# Side-chain chemistry at a minibinder interface with an acyl-CoA thioesterase

An exposed strand edge poses a mixed chemical problem: its backbone offers hydrogen bonds, while the side chains around it range from oily to charged. Such a site on the acyl-CoA thioesterase of *Profundicola chukchiensis* was the target of an 83-residue minibinder. All structures and effects on binding were computer predictions, not measurements.

Target sequence: MKIFKSHVQVRWSDLDPNMHLANQSYMSFTSFARMKALNELGFDTKHMHIWKRGPVIFEEKFNFFREILPDTTIYIHTKISGVSEDFVLFEFEHDLYDEQGQHKAKSKIFGCWLDFTTRKMATELPQEMMGVMEALDTEGARILSKMDIKNLGVAPQNINPEDLK

Starting binder: SEFTLEELLRILDSFENPEVVVEDDDDDDDDDDDRRTVIIRPPSGAEALLSVLQELADELPPDDKAEFNRVLRSNPFWRRFLN

Co-folded model of the target and the binder:
């Protein structure tokens, strides 16, 4: 499985008023890393415009391990951890490390390629995109399907009223 | 159909909340394991997902499909994507 590597400089403007890195800053960092990885594969903004396809995220799940400090460099390892057979569905993983290699956070993303003309999940990808996606080293990646949509959301778990007291 | 009405409605309900904090269970007595999980659901992803949920709902029995559409149209978050 190929690992794409990037980094960001954490700025004071990335913090919330409590001097903690805001959730939207983490998302901005992983979005940057993901787009950089896609650009390295040839999916830059020009090609997305030509192909009328862009990535959208259903969910991004973060696990936070350690505080990220301002004025540091964060190194981001990005992997394509899942694809569907038609490559329309994808999973990415991002791992965030400090300059000492300490694991600060992990994110897991489930999403799809959007068709810009219909504003819906693409039913297929253009042949040139398929050629790029088929050349990816996805050994060890999950094979996704629409059944993975069942795992979105949080299920209610009712209890027997007799157990309330 | 491979999806039930309940499963589709659960997904609709969950995606009304674009950011959810989920408390993690501690495995051990490790004091530095105040780990948190945050789930973020961008609106653009919700809009794309809606079309998939509607296709899945089309496979439900007629009464269940009607209920799915009733809930969808009455939901302030989701109805903004229906026009």

In the starting model, the binder's second strand paired with target residues E60, F62 and F64, while its N-terminus and first two helices met a surface that included target F58 and K146 to V154. Each candidate was made by mutating the best binder so far, called the template.

## The paired strand and the N-terminal segment

The first candidate, I to T at position 39 with R to Q at position 41, was predicted to impair binding severely. Binder I39 had rested against target E59 and K61, and binder R41 had formed a salt bridge with that same glutamate. The mutations removed nonpolar surface and a positive charge, but the candidate could not be placed reliably on the target, and neither loss could be singled out.

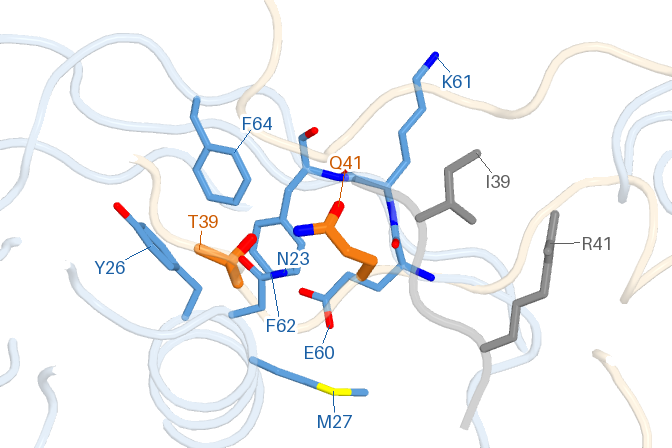
I to T at position 39 and R to Q at position 41, overlaid on the template's pose, with old side chains gray, new ones orange and target residues, including E60, K61 and F62, blue. In every panel, a dashed line is a polar contact in that particular model; the description keeps to bonds found in a majority of the models.

Changing F to P at position 3 and R to L at position 36 was predicted to be very harmful. Binder F3 had lain against target K146, M147, I149 and K150, whereas binder R36 bonded to target F64 through its backbone. No dependable pose emerged, but since leucine can make the same backbone bond, the missing ring seemed the likelier cause.

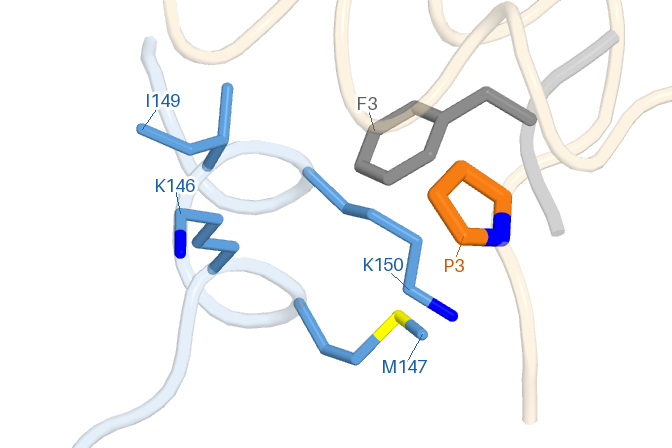
F to P at position 3, beside target K146, M147, I149 and K150.

Predicted binding also diminished sharply with F to Y at position 3 and S to W at position 51. Tyrosine added a hydroxyl to the ring beside target M147 and I149, and tryptophan replaced a small residue touching target K120. Either might have crowded the interface, although the modelled complex was too uncertain to show this.

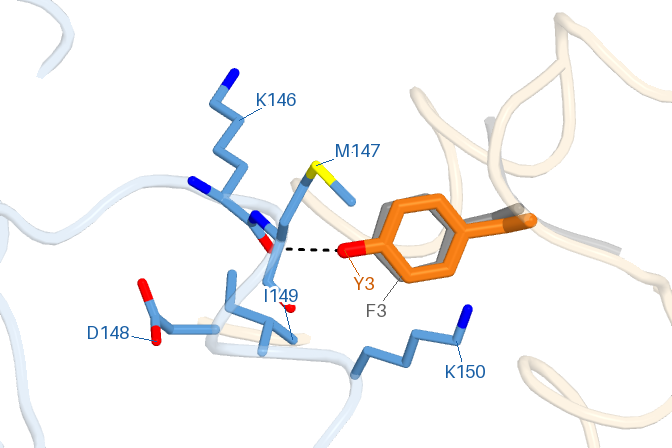
F to Y at position 3, with target residues K146 to K150.

The next candidate combined E to K at position 7 with D to E at position 24 and was predicted to impair binding greatly. Binder E7 had formed a salt bridge with target K150, but the lysine found no lasting partner, and binder E2 lost its backbone hydrogen bond to K150 as well. Position 24 made no stable contact in either form, which pointed to the charge reversal as the probable cause.

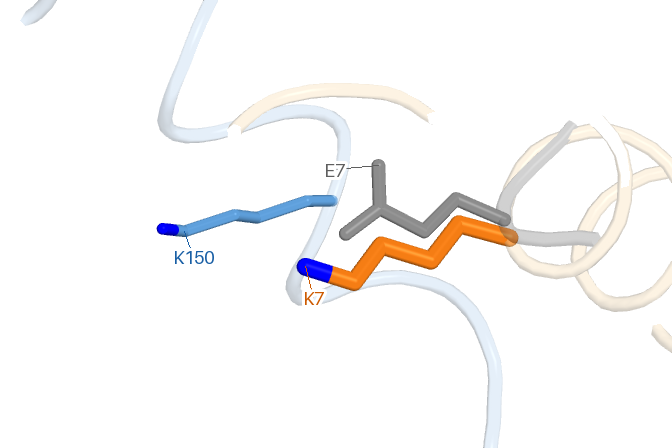
E to K at position 7, near target K150.

Together, E to D at position 7 and R to H at position 41 were predicted to be harmless, though no improvement. Aspartate preserved the salt bridge to target K150, and histidine replaced the ionic pairing with target E59 by a hydrogen bond. Both partners thus remained engaged, which may explain the tolerance. The template was unchanged.

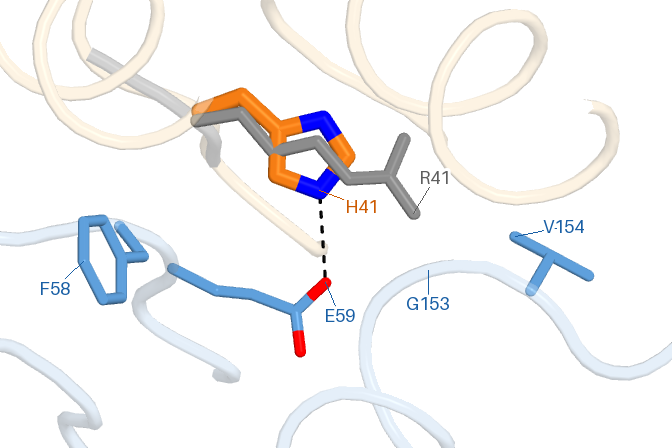
R to H at position 41, among target F58, E59, G153 and V154.

A large loss of binding was predicted for I to N at position 40 with S to Q at position 51. Binder I40 had bonded to the backbone of target E60 while its side chain covered target M27 and F62, and binder S51 had touched target K120. An amide would plausibly suit the methionine and phenylalanine poorly, but without a trustworthy pose or a single mutant this remained an inference.

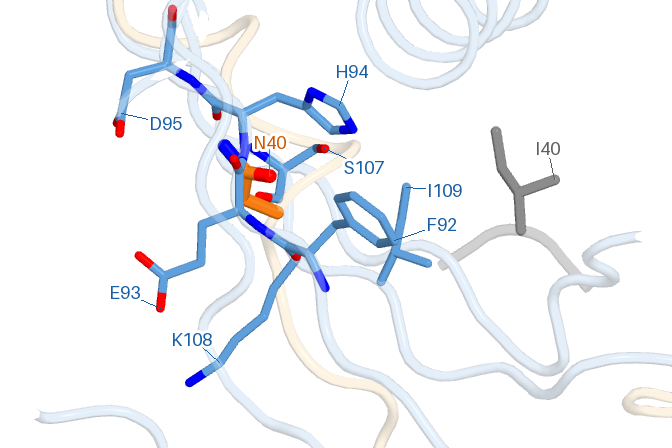
I to N at position 40, overlaid on the template's pose, with target F92, H94 and I109 among the residues drawn.

## The helical faces and the first strand

Mutating E to D at position 2 and A to V at position 48 was predicted to improve binding. Binder D2 kept the glutamate's contacts with target M147 and K150. Binder A48 had only grazed a hydrophobic patch, whereas valine settled against target V56, F58, L114 and M121. Fuller packing there probably accounted for the gain, although the mutations were not tested separately and binder L49 and V52 drew away from target I149. This candidate became the template.

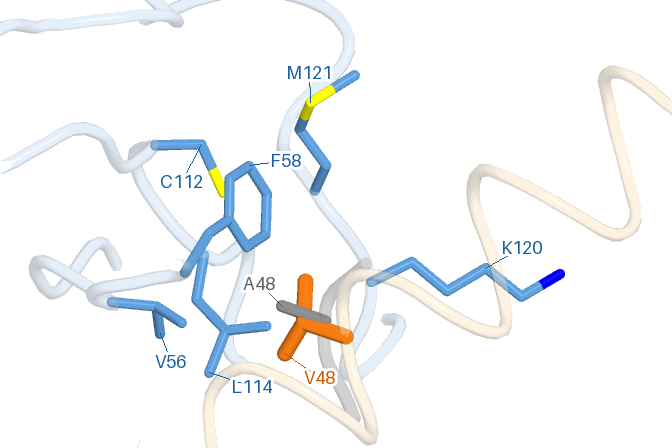
A to V at position 48, facing target V56, F58, C112, L114 and M121.

On that background, S to A at position 14 with E to I at position 19 was predicted to boost binding. Alanine stayed against target G153 but gave up the serine's hydrogen bond to its backbone. Isoleucine likewise lost the glutamate's hydrogen bond to target N23 and scarcely reached that residue. These contacts did not explain the gain, though alanine's preference for helices may have steadied the first helix. Both mutations were carried forward.

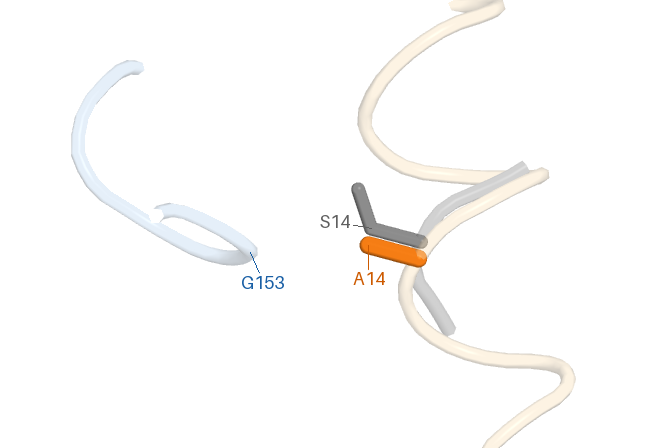
S to A at position 14, next to target G153.

The pairing of R to N at position 10 and F to R at position 15 was predicted to diminish binding substantially. In the template, binder R10 donated hydrogen bonds to the backbone of target K150 and L152, and binder F15 nestled against target F58 and L152. The shorter asparagine merely brushed target G153, while the new arginine bonded to the backbone of target F58 without replacing the aromatic packing. Either loss could have mattered.

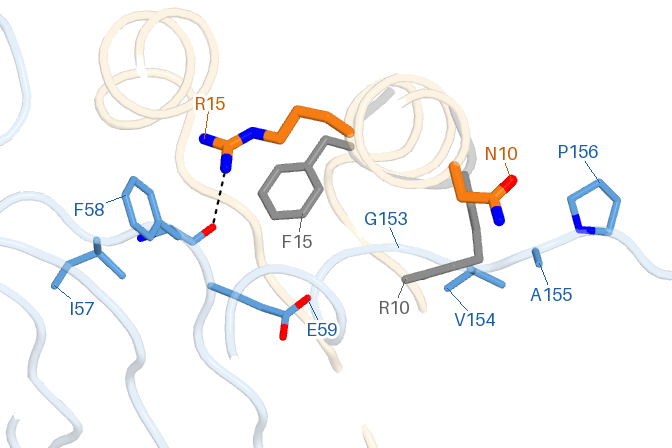
R to N at position 10 and F to R at position 15, with target I57 to E59 and G153 to P156.

## The strand ends and the interface rim

Little change in binding was predicted for R to Y at position 36 with S to E at position 44. Tyrosine reproduced the arginine's backbone bond and packing with target F64, and position 44 stayed at the fringe of target V56. The template was retained.

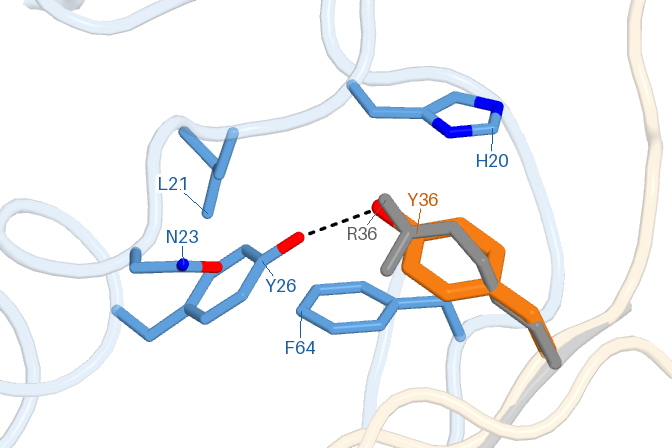
R to Y at position 36, near target H20, N23, Y26 and F64.

When V to Y at position 22 accompanied R to Y at position 36, the pair was predicted to be harmless. Binder Y22 made fuller contact with target P156 than valine had, and binder Y36 again held target F64. The added contact apparently contributed little, and neither mutation was kept.

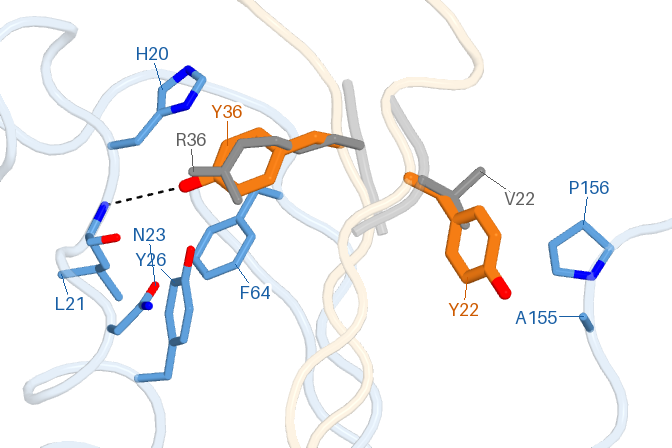
V to Y at position 22 and R to Y at position 36, with target residues including F64, A155 and P156.

A candidate bearing F to T at position 3 and R to S at position 41 was predicted to be highly harmful. It lacked both the ring that had lain along target K146 to K150 and the charge that had paired with target E59, and it adopted no convincing pose. Every replacement of binder F3 had now fared badly, suggesting a need for phenylalanine, although each came with a second mutation.

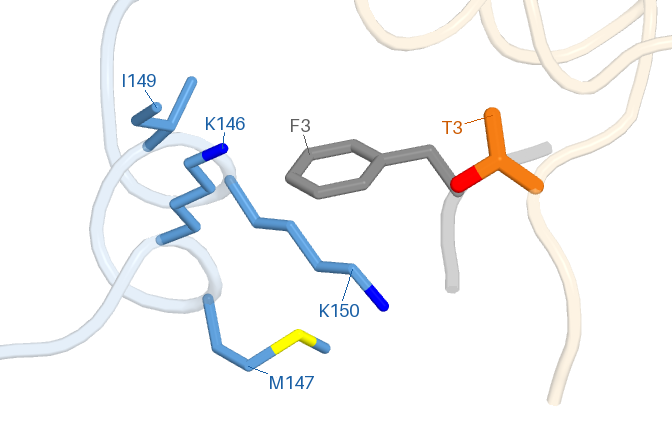
F to T at position 3, overlaid on the template's pose beside target K146, M147, I149 and K150.

Binding was predicted to be strongly impaired by V to N at position 38 with P to F at position 42. Asparagine kept the backbone bond to target F62 and the contact with target F64, but no longer met target N23. Phenylalanine retained the proline's contact with target I57, left target M27, and gained contacts with target E59 and E60 and a backbone bond to target F58. Trading nonpolar contact for polar contact may have outweighed that extra bond.

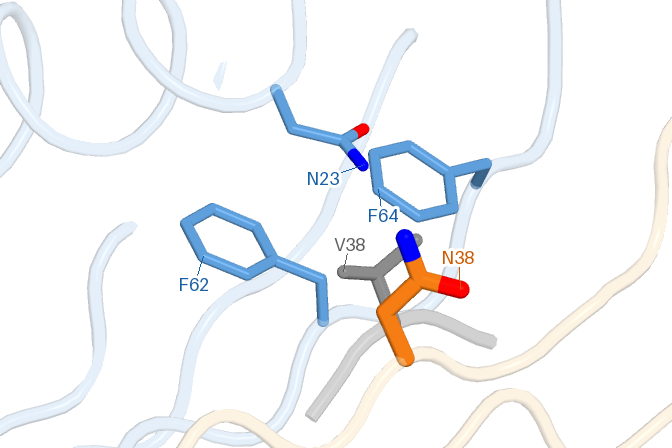
V to N at position 38, among target N23, F62 and F64.

In the binder's acidic loop, D to S at position 31 and D to R at position 34 were predicted to leave binding about the same. Position 31 lost a marginal contact with target R66, and position 34 only skimmed the target near F64 before and after. The loop seemed peripheral, and the template stood.

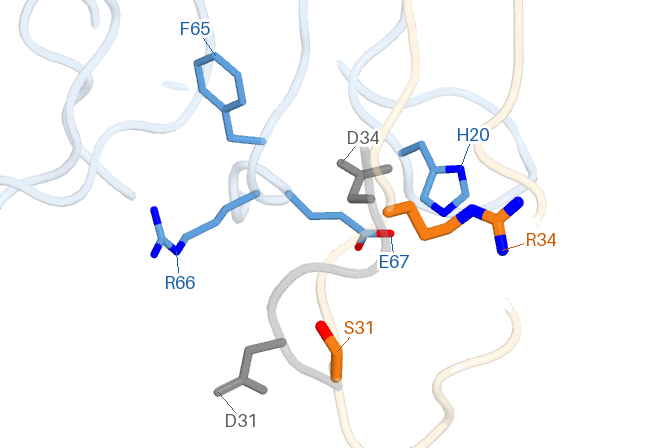
D to S at position 31 and D to R at position 34, near target H20, F65, R66 and E67.

The mutations E to D at position 7 and S to D at position 51 were predicted to be neither helpful nor harmful. Binder D7 maintained the salt bridge to target K150, while binder D51 touched target K120 as serine had, without forming an ion pair. Neither was adopted.

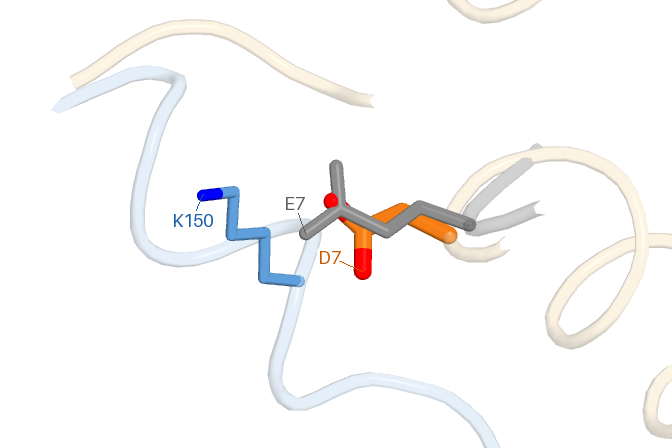
E to D at position 7, beside target K150.

## The interface as a whole

The best design carried E to D at position 2, S to A at position 14, E to I at position 19 and A to V at position 48. It was predicted to bind far better than the starting design, and its interface was modelled with confidence.

Final binder: SDFTLEELLRILDAFENPIVVVEDDDDDDDDDDDRRTVIIRPPSGAEVLLSVLQELADELPPDDKAEFNRVLRSNPFWRRFLN

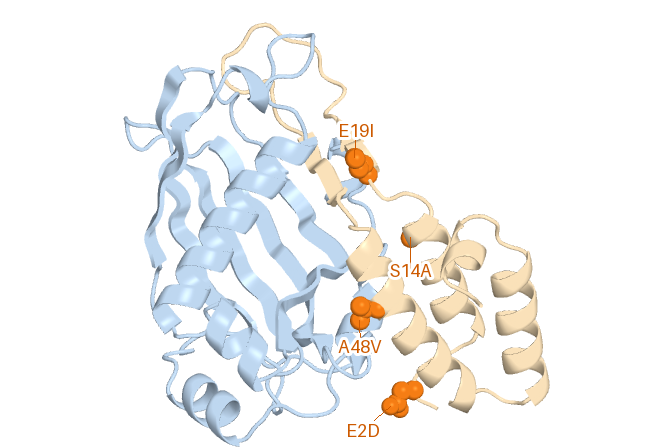
The final complex, with the target pale blue, the binder pale orange and side chains that differ from the start as orange spheres.

Because mutations came in pairs, preferences at single positions remained inferences. The predictions favored a binder strand paired with target E60 to F64 and bearing nonpolar side chains at positions 38 to 40, with proline at 42. Around it, they favored phenylalanine at 3 against target M147 and I149, phenylalanine at 15 against target F58 and L152, valine at 48 in the patch around target V56 and M121, and alanine at 14 together with isoleucine at 19.

The preferred polar groups were an acid of either length at 7 for target K150, a long hydrogen-bond donor at 10, and arginine or histidine at 41 for target E59. Binder positions 22, 31, 34, 36 and 44 tolerated some change without benefit, as did 51 with aspartate. The predictions argued against replacing binder F3, placing a positive charge opposite target K150, or introducing polar side chains at the hydrophobic positions 15, 38 and 40.